# A nanobody against a PadR family transcriptional regulator

The target, a PadR family transcriptional regulator from Actinomycetes: MSLRMAALGMLAQQPGSGYDLLKRFEVSMANVWPATQSQLYGELNRLADHGLIEVTEIGARGRKVYQVTEAGRGELLRWITNPQDDPPYRSPELLRIFLLGELPPAEAAAHVRGLAEYAESELARLTALRDSLRCAETEGDFFGLAALQYGLRFQAMQAEWARWLESAISDM

The starting nanobody (both chains are numbered sequentially): QVQLQESGGGLVQAGGSLRLSCAASGSDTSDYYMGWYRQAPGKQREFVAISKNVAELYAGSVKGRFTISRDNAKNTVYLQMNSLEPEDTAVYYCNVKEGKILYWGQGTQVTVSA

The two are predicted to dock like this:
């Protein structure tokens, strides 16, 4: 599960507490791999139990600070270089698209309009995130910015495709 | 299903303040993103602020002037808007994200006069 690798990768970039990771995750990594707070903390516990991360100090109020172990770094690098082990891509949304003919055209169009609105909302949010990084401080994280660019292009394509399909359904 | 009810909009002079509220019902939204967007006449809807847990993100045009906050016990998100300018005039929409499902409020008008 890539949440394991997202948490491991963030700690490899910078050691931190679960609180530090949650903050970084919800601002940046959640755009790549959505997860709940409890899922993230559960993953940190599993990583520690498997010896992939370790506590380096106890901070204020007993807060644990984690860092990646040598084993954890090896696992991260192995995962990065072995994409063939990824599960096959599956999209419930594309399956729903294939099946929209089971709905009246007006209901099919409403479904697609919802997809367009979601993509447009996400594009606006990701655009603001990009601009906030330029206006406040440049992180210098080239690959994080590349992932953000992927998100921007993906949501723009999704919005364009969904608006096209909404119109195409209306012309049936 | 999440239903959103916005309040707190109105007319205010430049330099003034308003506090918007958005009460969510139908589901506990504590682990969801909740936020604010706005749409001025003739413009596309633009992002204002979003909150999830301890994380906050603001549009550059409002950072330092607007503050998003949450009261999870009341299932409510707030937007404190200070140092308002005429350019802040827009319909403000509350938003909740449950996975890929977006819930929107009906919007509340904020008008800032010179």
């Amino acid at each position: 599960m890539s949440l394991r690798m997202a948490a491991l990768g963030m700690l490899a970039q910078q050691p931190g507490s679960g609180y530090d990771l949650l903050k970084r995750f919800e601002v940046s990594m959640a755009n790549v791999w959505p997860a709940t707070q409890s899922q993230l903390y559960g993953e940190l516990n599993r990583l520690a139990d498997h010896g992939l991360i370790e506590v380096t100090e106890i901070g204020a109020r007993g807060r644990k600070v984690y860092q990646v172990t040598e084993a954890g770094r090896g696992e991260l690098l192995r995962w990065i270089t072995n994409p063939q082990d990824d599960p096959p891509y599956r999209s419930p949304e594309l399956l729903r698209i294939f099946l929209l003919g089971e709905l009246p055209p007006a209901e099919a169009a409403a479904h697609v309009r919802g997809l367009a609105e979601y993509a447009e909302s996400e594009l606006a949010r990701l655009t603001a995130l990009r601009d906030s990084l330029r206006c406040a401080e440049t992180e210098g994280d080239f690959f994080g910015l590349a992932a953000l660019q992927y998100g921007l292009r993906f949501q723009a394509m999704q919005a364009e495709w969904a608006r096209w399909l909404e119109s195409a359904i209306s012309d049936m | 299903q999440v239903q959103l009810q916005e309040s707190g909009g109105g007319l205010v002079q430049a330099g003034g303040s308003l506090r918007l509220s958005c009460a969510a019902s139908g589901s506990d939204t504590s682990d969801y993103y909740m936020g604010w967007y706005r749409q001025a006449p003739g413009k596309q809807r633009e992002f204002v602020a979003i909150s999830k847990n301890v994380a906050e993100l603001y549009a550059g045009s409002v950072k330092g002037r607007f503050t998003i906050s949450r009261d999870n016990a009341k299932n409510t998100v707030y937007l404190q808007m200070n140092s308002l300018e005429p350019e802040d005039t827009a319909v403000y929409y509350c938003n909740v994200k449950e996975g890929k499902i977006l819930y929107w409020g009906q919007g509340t008008q904020v008008t800032v006069s010179a």

All structures and outcomes here are computed predictions, untested by experiment.

## Design 1

Q: Hypothetically, would the nanobody swaps Lys52→Asp, Gly99→Val and Leu102→Val make binding worse or better?

A: Worse, the prediction says. Originally, Lys52 in CDR2 rests against the target's Glu26 and hydrogen-bonds to its Ala35 backbone. In CDR3, Leu102 meets target Tyr118, which Gly99 only grazes. The variant cannot be placed reliably. Aspartate may repel Glu26, but no swap is isolated.

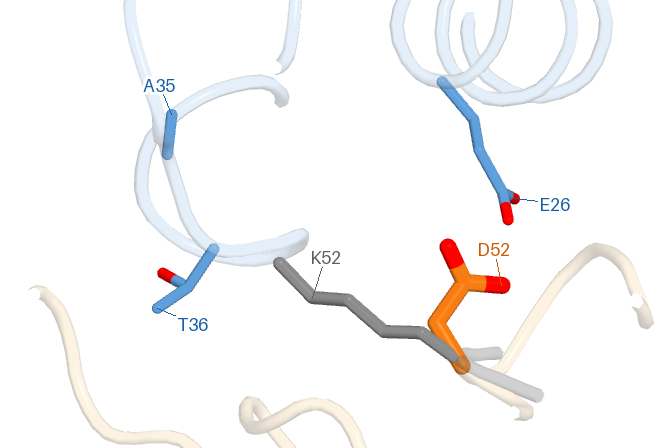
Lys52→Asp near target Glu26, Ala35 and Thr36, with the old side chain gray, the new orange and target residues blue. The close-ups each come from a single predicted structure, whose polar contacts are dashed; the text goes by what most predictions agree on, which may be fewer bonds.

## Design 2

Q: Which way does predicted binding move with Val54→Met?

A: Nowhere; it stays about flat. This CDR2 position keeps touching the target's Tyr19 and trades Lys23 for Leu22, apparently an even exchange. Valine stays.

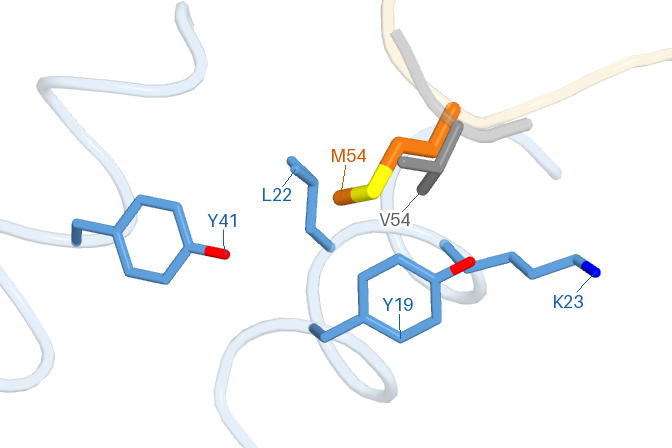
Val54→Met near target Tyr19, Leu22, Lys23 and Tyr41.

## Design 3

Q: What does Gly99→Phe do to predicted affinity?

A: Nothing meaningful. Glycine hardly reaches the target's Tyr118, and the variant's placement is too uncertain to show what the ring does. Glycine stays.

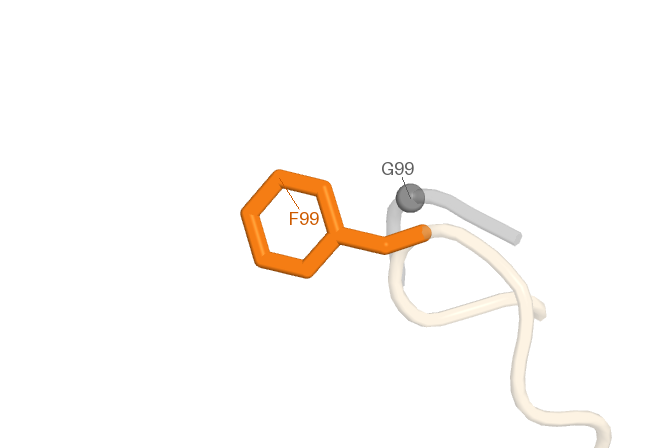
Gly99→Phe, with no target residue close enough to draw.

## Design 4

Q: Are Lys52→Arg, Asn53→Lys and Leu57→Ile likely to reinforce the interaction?

A: No, they likely undermine it. In the starting CDR2, Lys52 and Asn53 engage the target's Glu26, Asn53 through a hydrogen bond, while Leu57 touches target Leu129. With no dependable model of the new complex, contacts cannot explain the loss.

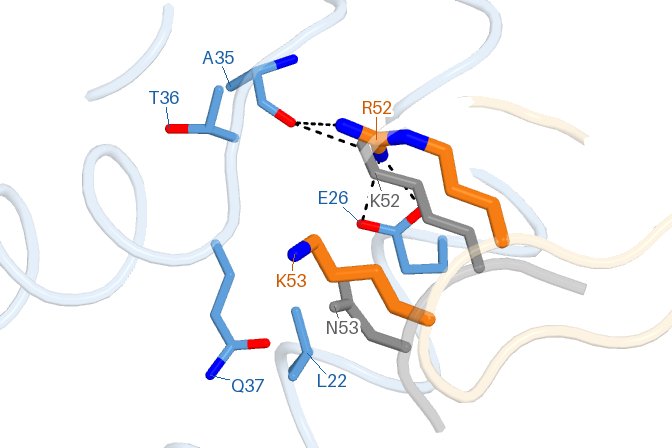
Lys52→Arg and Asn53→Lys near target Glu26, Ala35 and Gln37.

## Design 5

Q: Should Tyr33→Asn and Asn53→Arg worry me or encourage me?

A: Binding is predicted to worsen. Tyr33, in CDR1, hydrogen-bonds to the backbone of target Glu26, and Asn53 bonds to the same residue. The variant finds no convincing fit. Asparagine may be too short to replace tyrosine, though either swap could be responsible.

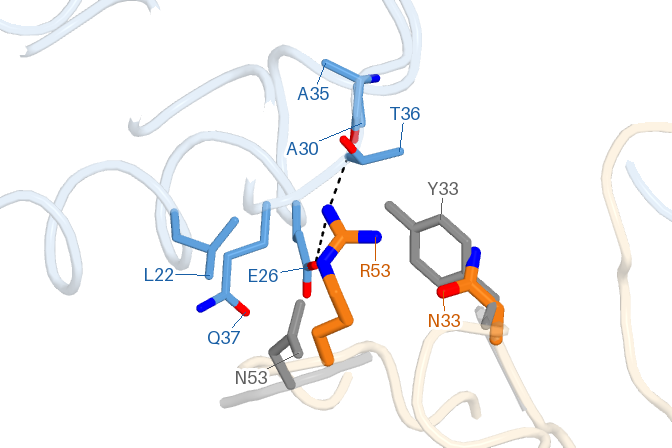
Tyr33→Asn and Asn53→Arg near target Glu26, Ala30 and Gln37.

## Design 6

Q: Would Asn53→Tyr make the nanobody a worse or better binder?

A: Better, as modelled. Asparagine contacts only the target's Glu26. Tyrosine gives up that hydrogen bond but lies against target Leu22, Glu26, Thr36 and Gln37, and bonds to the Gln37 backbone. The ring's broader coverage probably outweighs the backbone hydrogen bonds lost by nanobody Tyr33, Tyr37 and Lys52. This becomes the best design so far.

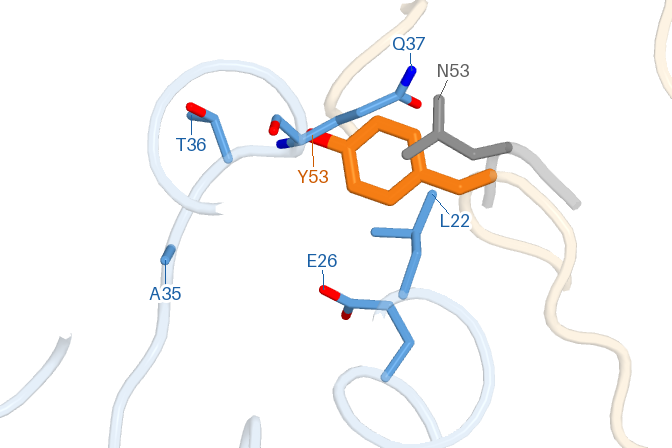
Asn53→Tyr near target Leu22, Glu26, Thr36 and Gln37.

## Design 7

Q: In which direction does Leu57→Val move computed binding?

A: Downward from Design 6. Leucine nestles against the target's Ala128 and Leu129, whereas valine only brushes Val27 and Leu129. One carbon shorter, it seems to lack the reach for this nonpolar patch. Leucine stays.

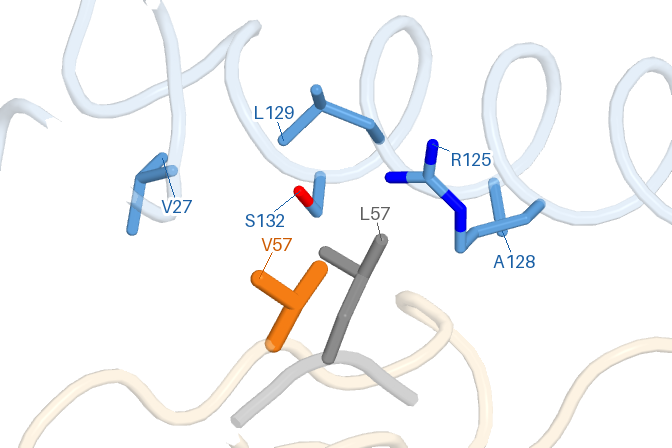
Leu57→Val near target Val27, Ala128 and Leu129.

## Design 8

Q: What do Tyr53→Arg and Leu57→Ile do to expected affinity?

A: It holds steady. Arg53 loses the target's Leu22 and Thr36 but still touches Gln37, and its backbone bonds to Glu26. Ile57 keeps target Ala128 and exchanges Leu129 for Arg125. New contacts from nanobody Tyr33 and Val54 may offset the losses, which include Lys52's salt bridge to target Glu26. Neither swap is kept.

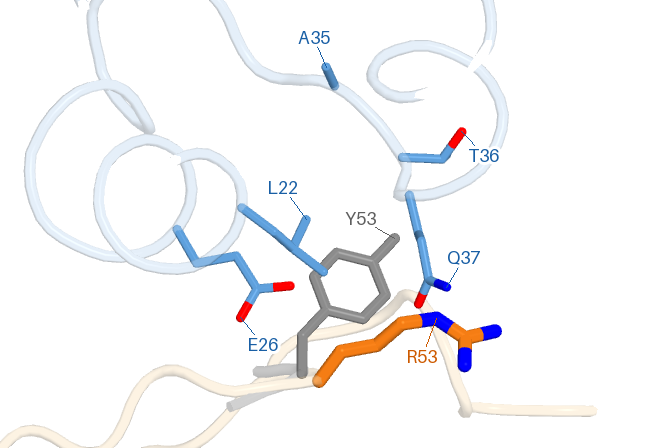
Tyr53→Arg near target Leu22, Glu26, Thr36 and Gln37.

## Design 9

Q: Is the interaction likely to be strengthened by Ile50→Arg and Tyr53→Glu?

A: No, it is predicted to weaken sharply. Ile50, in CDR2, leans on the target's Arg125, and Tyr53 on its Glu26. Each swap would bring like charges together, a plausible cause, although the variant has no trustworthy structure to check.

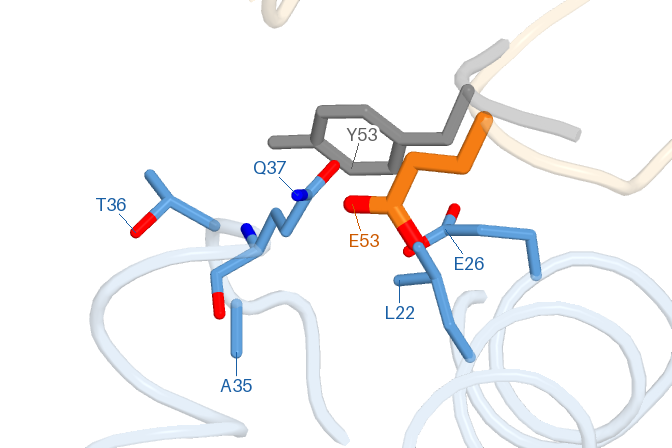
Tyr53→Glu near target Glu26 and Gln37, laid onto the earlier design's pose.

## Design 10

Q: Are Lys52→Phe, Tyr53→Phe and Leu102→Asn cause for worry or hope?

A: Worry: predicted binding is far worse. The swaps remove the charge that pairs with target Glu26, the hydroxyl of Tyr53, and a nonpolar side chain lying along target Glu117, Tyr118 and Ser121. No reliable arrangement emerges, and the blame cannot be divided.

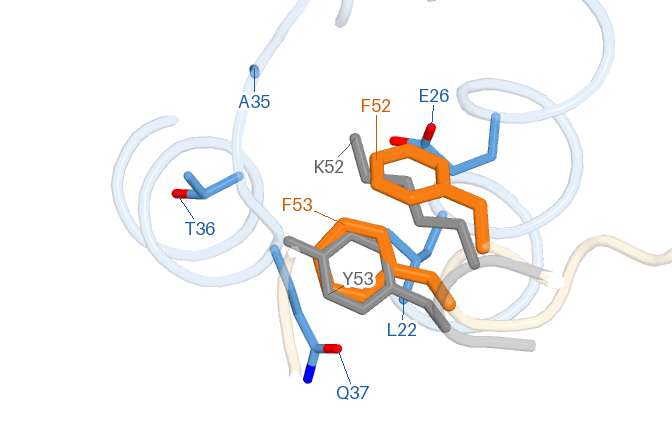
Lys52→Phe and Tyr53→Phe near target Glu26, Ala35 and Gln37, laid onto the earlier design's pose.

## Design 11

Q: Would Asp31→Arg and Tyr33→Trp in CDR1 help or hurt binding?

A: Neither, by prediction. Asp31 touches the target's Thr36, while arginine finds no lasting partner. Tryptophan keeps tyrosine's contact with target Arg125 but not its hydrogen bond to Glu26. Nanobody Tyr53 also loses contacts, so the contacts leave this even result unexplained. Design 6 stands.

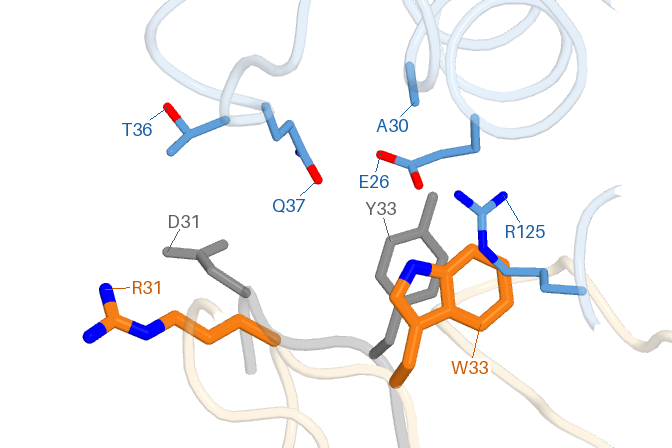
Asp31→Arg and Tyr33→Trp near target Glu26, Thr36 and Arg125.

## Design 12

Q: Where does modelled binding go with Gly99→Arg?

A: It stays about level. Position 99 goes from grazing the target's Tyr118 to hydrogen-bonding with it, but through its backbone, while nanobody Lys100 loses touch with that ring. The new side chain seems to add little, and glycine stays.

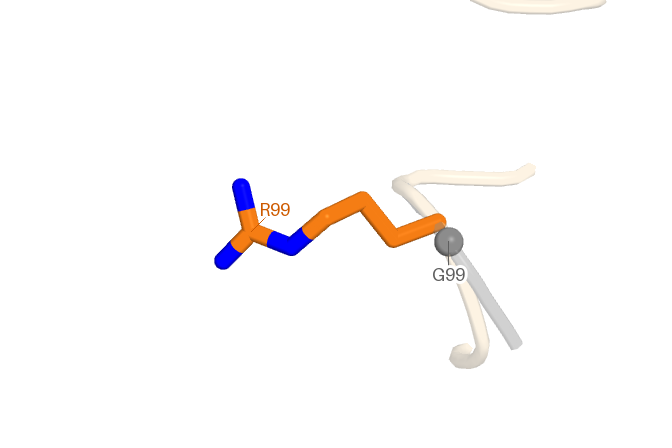
Gly99→Arg, with no target residue near enough to show.

## Design 13

Q: What do Lys52→Arg and Leu102→Ala do to predicted affinity?

A: They raise it. Arg52 keeps the salt bridge to the target's Glu26 and regains the bond to its Ala35 backbone; arginine's broad charged tip can serve several partners. Ala102 holds only target Tyr118, losing Glu117 and Ser121, while framework Tyr37 and Phe47 gain contacts with target Ser121 and Arg125, respectively. Neither swap can be credited alone, and both enter the best design so far.

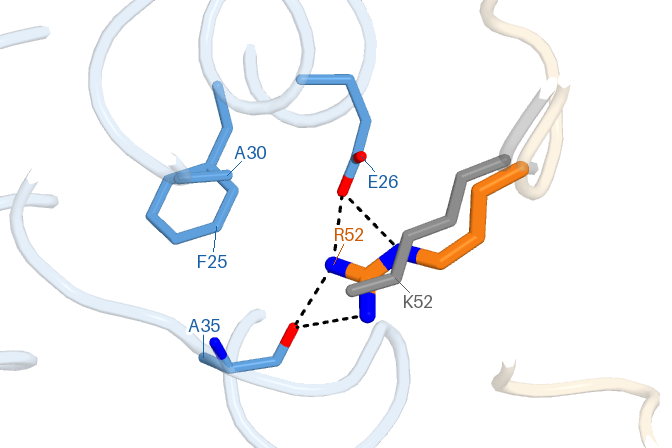
Lys52→Arg near target Phe25, Glu26, Ala30 and Ala35.

## Design 14

Q: Are Tyr33→Ala and Lys100→Tyr likely to reinforce the interaction?

A: No, they likely weaken it relative to Design 13. Alanine loses Tyr33's hydrogen bond to target Glu26, while Tyr100 touches target Tyr118 just as lysine does. CDR3 gains contacts with target Gly114 and Leu115, but nanobody Phe47, Arg52 and Tyr53 shed some. As in Design 5, losing the ring at 33 is a suspect, though never isolated.

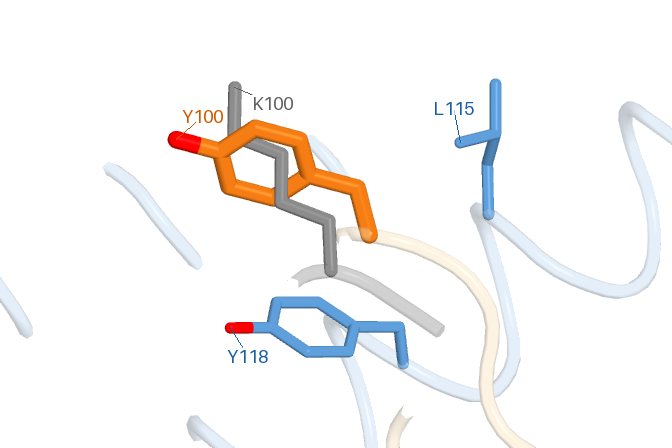
Lys100→Tyr near target Leu115 and Tyr118.

## Design 15

Q: Should I fear Lys97→Val or welcome it?

A: Binding is expected to worsen. In CDR3, Lys97 forms a salt bridge with the target's Glu122, hydrogen-bonds to Ser121 and touches Tyr118. Valine keeps only Tyr118, and in this setting nothing seems to make up for the lost polar bonds. Design 13 stands.

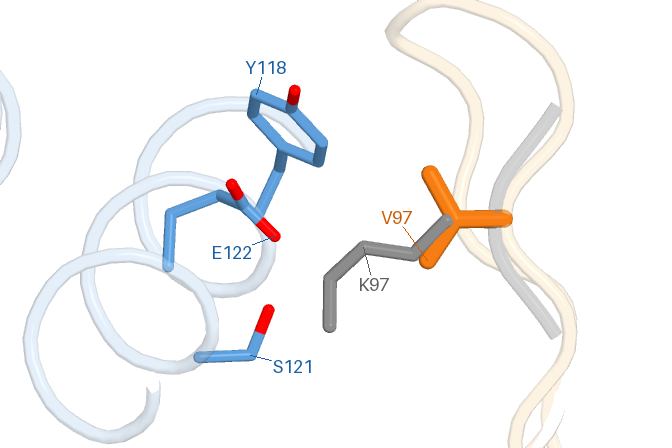
Lys97→Val near target Tyr118, Ser121 and Glu122.

## Design 16

Q: Hypothetically, would Ala55→Leu, Lys97→Val and Ala102→Leu make binding worse or better?

A: Better than Design 13, in the prediction. Leu55 in CDR2 meets target Glu26, as alanine does, and Val97 again keeps only Tyr118. Leu102 recovers target Glu117 and Ser121, and nanobody Tyr33 now rests against and hydrogen-bonds to target Arg125, although Tyr37 and Phe47 lose contacts. Because Val97 alone hurts, one or both leucines presumably compensate, perhaps through closer packing. All three swaps are kept.

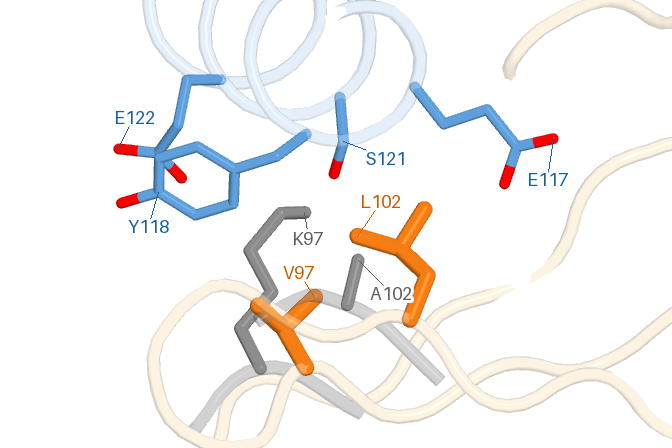
Lys97→Val and Ala102→Leu near target Glu117, Tyr118, Ser121 and Glu122.

## What the target wants

Design 16 is the best overall, with a confidently modelled interface and far better predicted binding than the start. It carries Lys52→Arg, Asn53→Tyr, Ala55→Leu and Lys97→Val, with position 102 back at leucine.

Final sequence: QVQLQESGGGLVQAGGSLRLSCAASGSDTSDYYMGWYRQAPGKQREFVAISRYVLELYAGSVKGRFTISRDNAKNTVYLQMNSLEPEDTAVYYCNVVEGKILYWGQGTQVTVSA

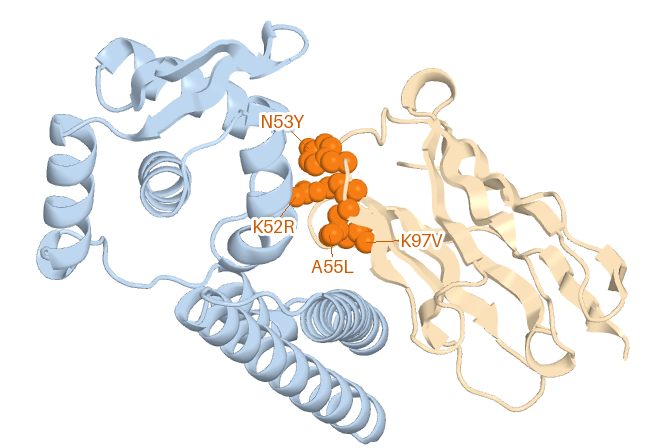
The final complex, target pale blue and nanobody pale orange, with side chains that differ from the start as orange spheres.

The predictions favor a CDR2 gathered around the target's Glu26: a positive side chain at 52 to pair with it, and tyrosine at 53 to cover Leu22, Thr36 and Gln37. That tyrosine is the only gain traced to a single swap.

Along the target helix from Glu117 to Leu129, they favor mostly nonpolar and aromatic side chains: an aromatic 33 and Ile50 against Arg125, Phe47 against Ala124 and Ala128, Leu57 against Ala128 and Leu129, and Leu102 along Tyr118. Positions 54 and 99 tolerate the swaps tried without benefiting.

They disfavor shortening Leu57, or removing Lys97's salt bridge without compensating changes. More tentatively, since the evidence comes from combined swaps, they argue against a small residue at 33, acids facing target Glu26, and a positive charge at 50 facing target Arg125.